# Pairing a minibinder with prefoldin subunit 4

A site made of helices, loops and a short exposed strand poses a mixed chemical problem. The strand's backbone needs hydrogen-bond partners, the greasy side chains beside it need cover, and any polar group that gets buried must be compensated for the water it loses. Here that site belonged to prefoldin subunit 4 from Paramecium, and the binder had 64 residues. All structures and binding outcomes below were computed by a predictive model, and none was measured experimentally.

Target sequence: MKFTSTDNIEVDRQDQQKINSFSRFNLQYHELIRLNQARKDELTRLSDGKDEMELMEDDEKIPYKFGDSFVRVSVEKARTLIDEQVVQIKKQFEEDTKKIEETLKQMNNLKAKLYAKFGSQINLDDE

Starting binder: QPLPIDFLEEERDDYLELRAKVESPSPEAQREVLREAKAVARQYGAKAIILRRDGNTYYAQLFR

This is the structural model for those sequences.
């Protein structure tokens, strides 16, 4: 009794290489998604910080976080530092958005080839 | 009333092989085997499953 007529296709070395590449791209895809979500969250925190400073005098001193340390800077300097951080985060976000798109394209190409060969026999986890 | 599929597991050099005997192969049995193989795949870190059948035995090859 058969319910799929082609369900015993053997996996060769080239097939394994495609599966390994898919797995590697899938990990990269999810890591880049995670990084860009963290960048969105950081941009929100920086925006909130600027809003809090709107009620303060430009020459007022506040603690500003540099790495693991705090340095006291003027509100004016803090705004400049935040603006510079926002520019850099947005640049990294855009670069990695392009990498996400490229990675997804590579994954879809590998999926198409693997499904063309194996049909319903192969199940790929791309989550 | 689905019953858990009891797999015999054998680790090979490049993949994990799961084997499950069923009383009667069917599309329903195949779906159950695949669902349980996906659960094992998550624990094993596999991103691909190749499902095969020989008689009343399903074989799932899990690749990282």
């Amino acid at each position: 009794m058969k319910f799929t007529s082609t369900d015993n296709i053997e996996v060769d070395r080239q097939d394994q290489q495609k599966i390994n590449s898919f797995s590697r791209f899938n990990l990269q895809y999810h890591e880049l998604i995670r990084l860009n979500q963290a960048r969105k969250d950081e941009l929100t925190r920086l925006s909130d910080g600027k809003d809090e400073m709107e009620l303060m005098e430009d020459d007022e001193k506040i603690p500003y976080k540099f790495g693991d340390s705090f340095v006291r800077v003027s509100v004016e300097k803090a705004r400049t530092l935040i603006d510079e951080q926002v520019v850099q985060i947005k640049k990294q976000f855009e670069e990695d958005t392009k990498k996400i798109e490229e990675t997804l394209k590579q994954m879809n190409n590998l999926k198409a080839k693997l499904y063309a060969k194996f049909g319903s026999q192969i199940n790929l986890d791309d989550e | 009333q689905p019953l858990p599929i009891d797999f015999l597991e054998e680790e090979r050099d490049d993949y994990l092989e799961l084997r499950a005997k069923v009383e009667s192969p069917s599309p329903e049995a195949q779906r159950e085997v695949l669902r349980e193989a996906k659960a094992v795949a998550r624990q094993y870190g596999a991103k691909a499953i190749i499902l095969r059948r020989d008689g009343n035995t399903y074989y799932a090859q899990l690749f990282r």

In the starting model, binder strand 3 paired with the target, with K47, I49 and L51 making backbone hydrogen bonds to target D125, N123 and Q121. A script chose the edits, and each variant was compared with the template, meaning the best design at that point.

## Strand 3 and its approach

For predicted binding to the target, R52K was inconsequential. The binder's arginine had rested against target N8, and lysine kept that contact while adding a salt bridge to target E10. Exposed charge pairs compete with water, which may be why this one bought nothing.

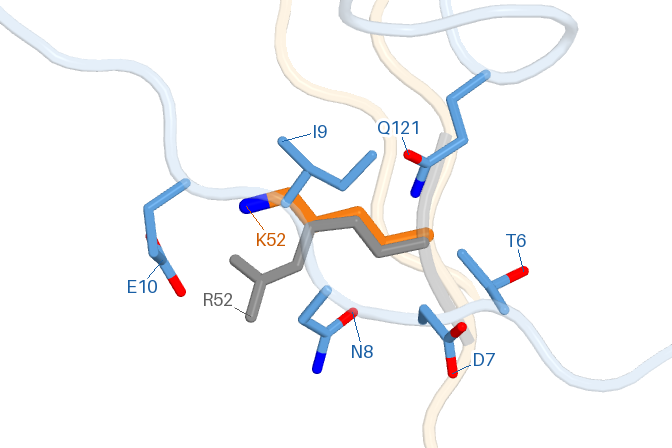
R52K near target N8, I9 and E10, with the old side chain gray, the new one orange and target residues blue. These views use one predicted model apiece and draw its polar contacts as dashes; the description keeps to bonds found in a majority of the models.

With A46H, the modelled interaction was undisturbed. The alanine, in the loop before strand 3, had only grazed target D125, and histidine found no lasting partner. Binder R42 gained a salt bridge to target D125 and binder R52 a hydrogen bond to the target's I9 backbone, without net benefit.

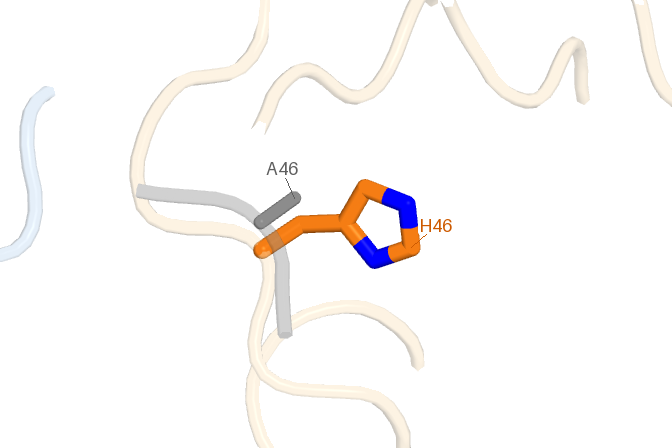
A46H, with no target residue near enough to draw.

Introducing I50Y gave a decline in predicted binding. The isoleucine had sat against target V11, F118 and I122, whereas the tyrosine variant could not be placed reliably. That hydrophobic patch probably had little room for a large ring with a polar tip.

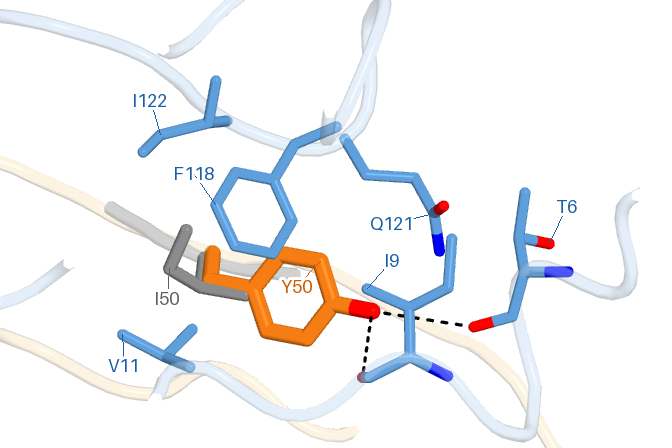
I50Y beside target V11, F118 and I122.

For computed binding, I49Y was harmful. The isoleucine's contact had been a backbone pairing with target N123, and with tyrosine the binding geometry became uncertain. Backbone contacts alone do not explain this, though a β-branched side chain may have helped hold the strand in shape.

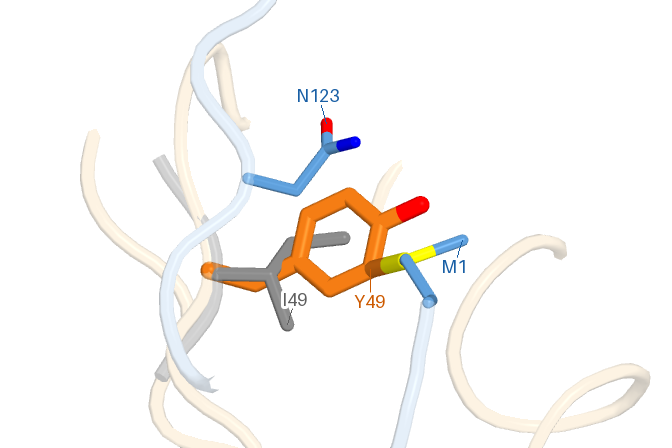
I49Y near target M1 and N123.

## Helix 1 and the loops

Due to D14S, P25M and L34N together, the predicted interaction was severely undermined. Binder D14 had brushed target Q16, P25 had lain against target F3, and L34 against target N123. The variant had no dependable placement. Losing a rigid proline or making a helix leucine polar could each be costly, but neither was tested alone.

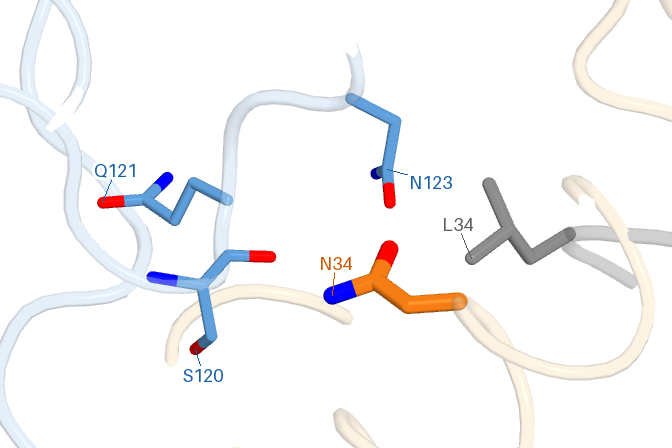
L34N near target S120, Q121 and N123, with the variant laid onto the earlier design's pose.

Introducing A29V, Q30E and A39E brought no real shift in predicted binding. Of these helix 1 residues, only Q30 had reached the target, lightly at F3, and none of the replacements held a contact. Binder R52 again bonded to the target's I9 backbone without an overall gain.

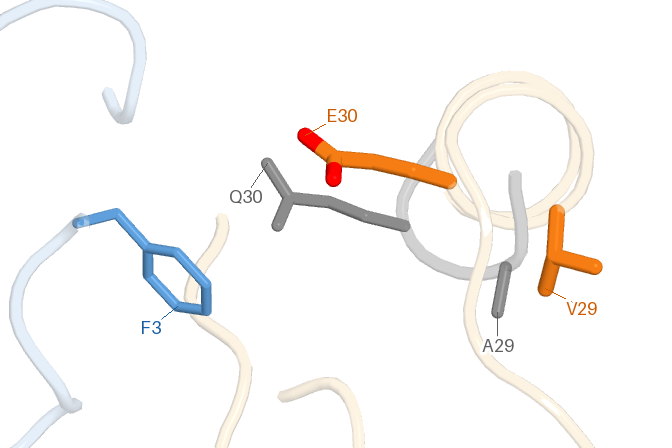
Q30E and A29V near target F3.

## Strands 3 and 4

For predicted binding, R52Q was beneficial. Glutamine kept the arginine's contact with target N8, settled against target Q121, and hydrogen-bonded to both Q121 and the I9 backbone. A neutral amide can donate and accept hydrogen bonds, and is cheaper to bury than a charge. That may explain why it helped where lysine had not. This variant became the template.

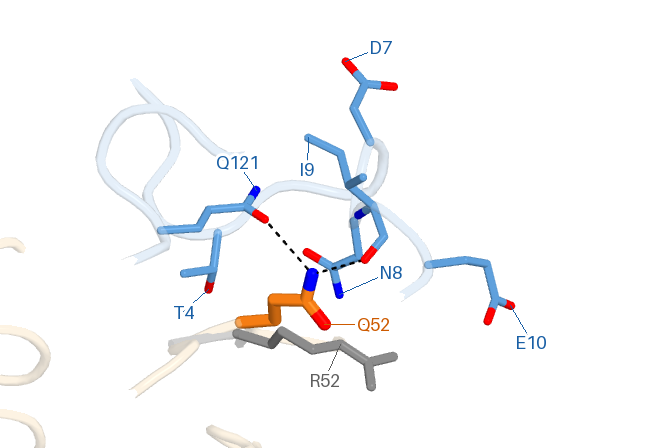
R52Q among target N8, I9 and Q121.

With K47A, the computed interaction was undisturbed. Alanine preserved the backbone pairing with target D125 and the contact with S23, and added one with F22, while binder A48 lost touch with target I19. The lysine's charge appeared dispensable, but the edit was not kept.

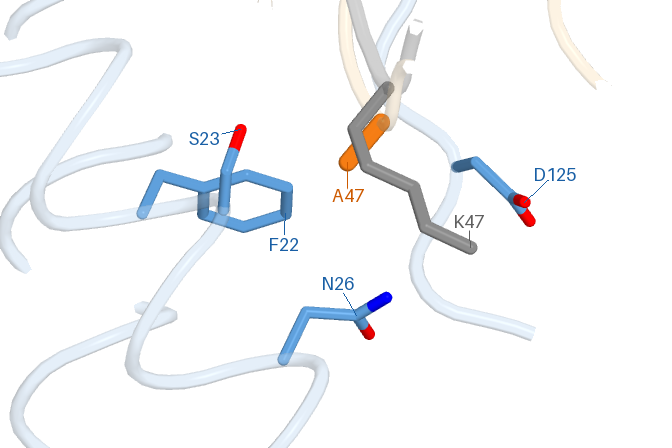
K47A near target F22, S23 and D125.

Introducing Q61R gave an improvement in predicted binding. On strand 4, glutamine had only skimmed target V11. Arginine lay properly against it, while binder F63 gave up its own V11 contact. No salt bridge appeared, so the long aliphatic stem may have been what mattered. Q61R joined R52Q in the template.

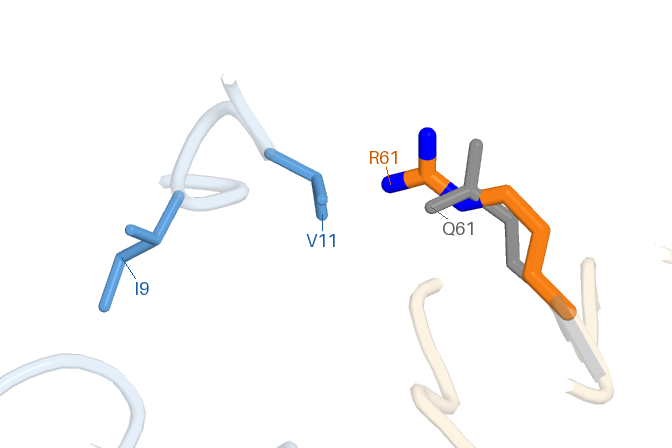
Q61R beside target I9 and V11.

For modelled binding, L51A was harmful. The backbone pairing with target Q121 survived, and target M1 and F3 now met the alanine and binder L34, with F3 also reaching binder V33. However, binder P27 lost target F3, L34 lost target N123, and Q52 lost its bond to the target's I9 backbone. Shrinking the leucine probably left a gap, which the target's N-terminus filled at the expense of other contacts.

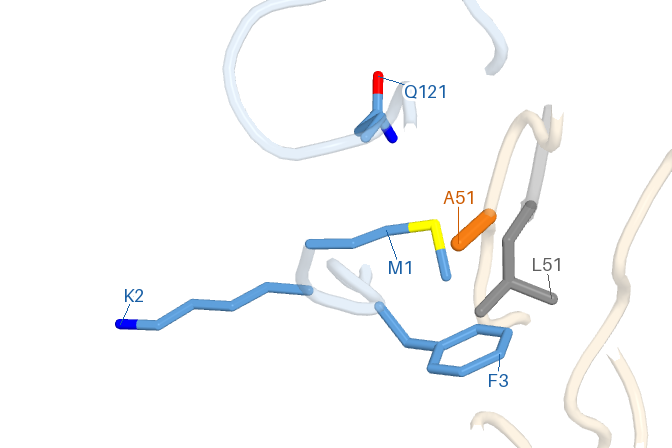
L51A near target M1, F3 and Q121.

## The binder's N-terminal region and the central strands

With L8S, D14G and K47A combined, the predicted interaction was essentially unchanged. Binder position 8 stayed out of the interface, glycine dropped the faint contact with target Q16, and A47 again met target F22 and S23 while pairing with D125. The template stayed as it was.

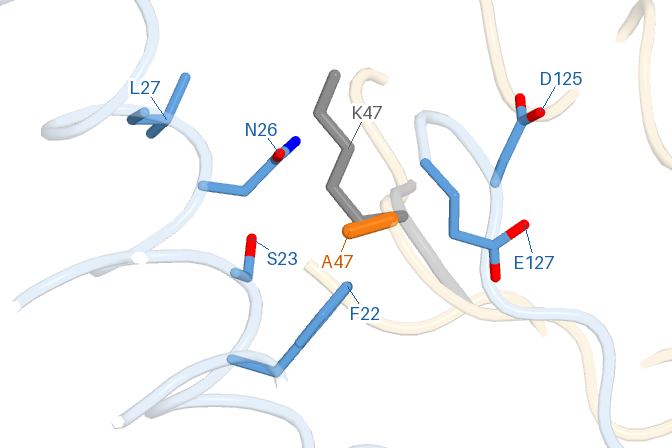
K47A, from the three-edit variant, near target F22, S23 and D125.

Introducing L8P, Q30E and Q52R produced a steep decline in predicted binding. Back at binder position 52, arginine lost the hydrogen bonds to target I9 and Q121 and scarcely reached N8. E30 lost the contact Q30 had been making with target F3. Position 8 touched the target in neither form, but proline lacks a backbone NH and could have disrupted strand 1. The blame could not be assigned to one edit.

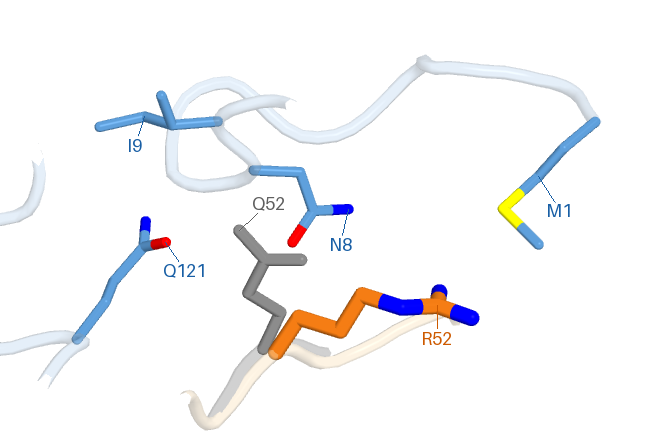
Q52R near target N8, I9 and Q121.

For predicted binding, D13P made no appreciable difference. Neither loop residue engaged the target. Binder P27 and Q30 lost their contacts with target F3, which suggested that those were not essential.

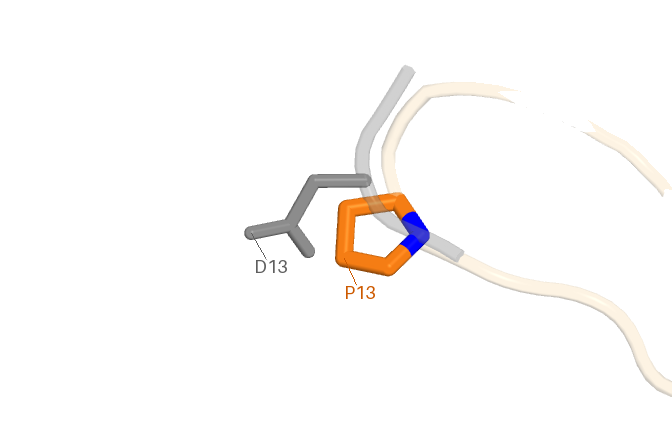
D13P, with no target residue within drawing range.

With L3I, the modelled interaction was likewise undisturbed. This conservative swap lay outside the interface, and although binder R53 lost contact with target F3, there was no evident cost.

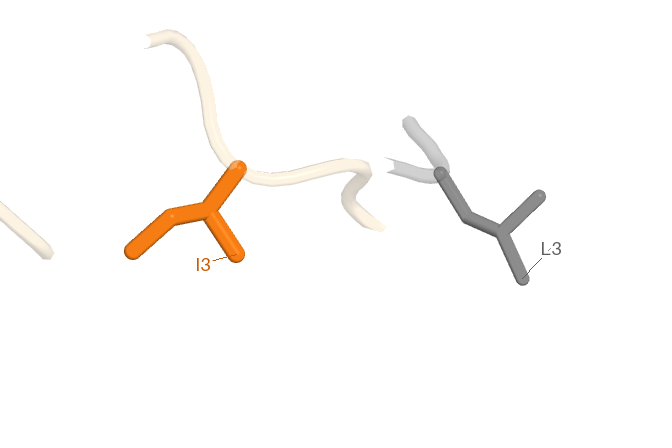
L3I, with the old binder laid onto the new pose and no target residue close enough to show.

Introducing I49L, Q52R and R61Y led to a large drop in computed binding. The template had paired with target N123 through I49, bonded to I9 and Q121 through Q52, and covered V11 with R61. The variant could not be positioned with any certainty. It removed both earlier gains and the β-branch at position 49 at once, so their shares are unknown.

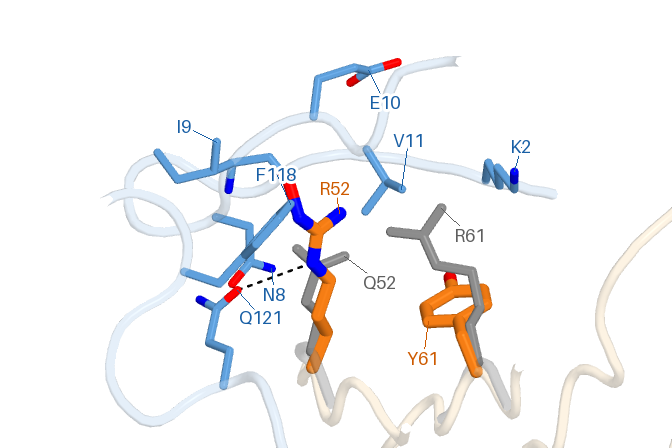
Q52R and R61Y near target N8, I9, V11 and Q121.

For predicted binding, D14G, K47A and I50L together were beneficial. L50 kept target F118 and I122 and traded V11 for Q121. A47 kept its pairing with target D125, touched S23 and N26, and made a backbone hydrogen bond to S23. Where D14 had grazed target Q16, the G14 backbone bonded to N20. Binder D13 and Y15 also engaged target Q16, and the F63 backbone bonded to target S23.

D14G and K47A had been neutral alongside L8S, which points toward I50L or the combination, though no variant isolated the leucine. All three edits were kept.

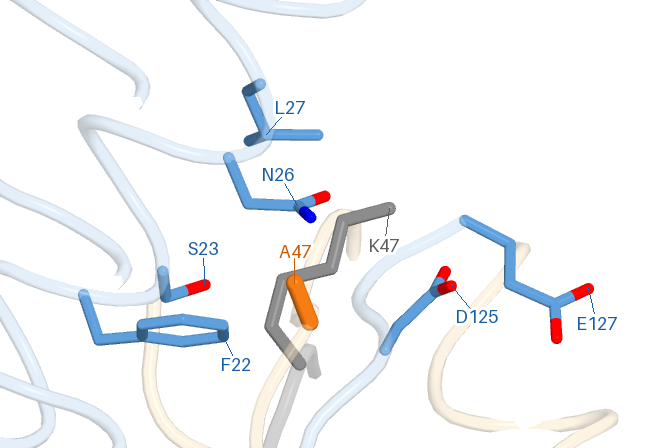
K47A, made with D14G and I50L, near target S23, N26 and D125.

## The whole interface

The best design overall carried D14G, K47A, I50L, R52Q and Q61R. Its predicted binding was far better than the start's, and its interface was modelled with confidence.

Final binder: QPLPIDFLEEERDGYLELRAKVESPSPEAQREVLREAKAVARQYGAAAILLQRDGNTYYARLFR

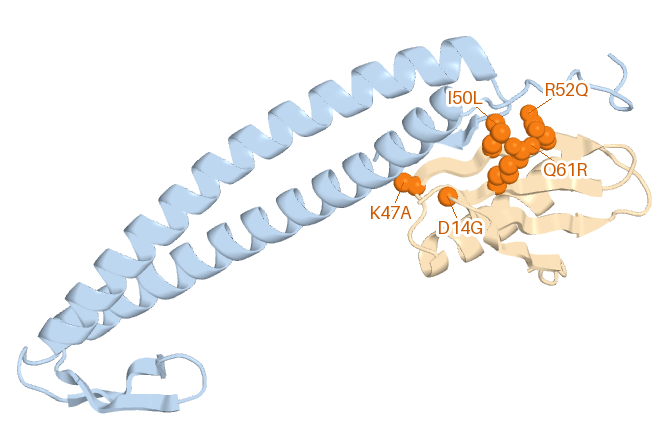
The final complex, with the target pale blue, the binder pale orange and side chains that differ from the start as orange spheres.

The predictions favored a binder strand whose positions 47, 49 and 51 paired with target D125, N123 and Q121. Alanine sufficed at 47, while isoleucine was preferred at 49 and leucine at 51. Position 50 suited a medium aliphatic side chain against target F118 and I122, and position 52 a neutral amide linking target I9 and Q121. Arginine was favored over glutamine at 61, although its V11 contact did not persist in the final model.

Around that core, the best model had binder residues 13 to 15, 63 and 64 along the target helix from Q16 to S23, with P25, R53 and Y58 among those covering target F3. The predictions argued against tyrosine at 49 or 50, trimming L51 to alanine, and returning to a positive charge at 52. Proline in strand 1 and replacements of P25 or L34 also looked risky, though those appeared only alongside other edits.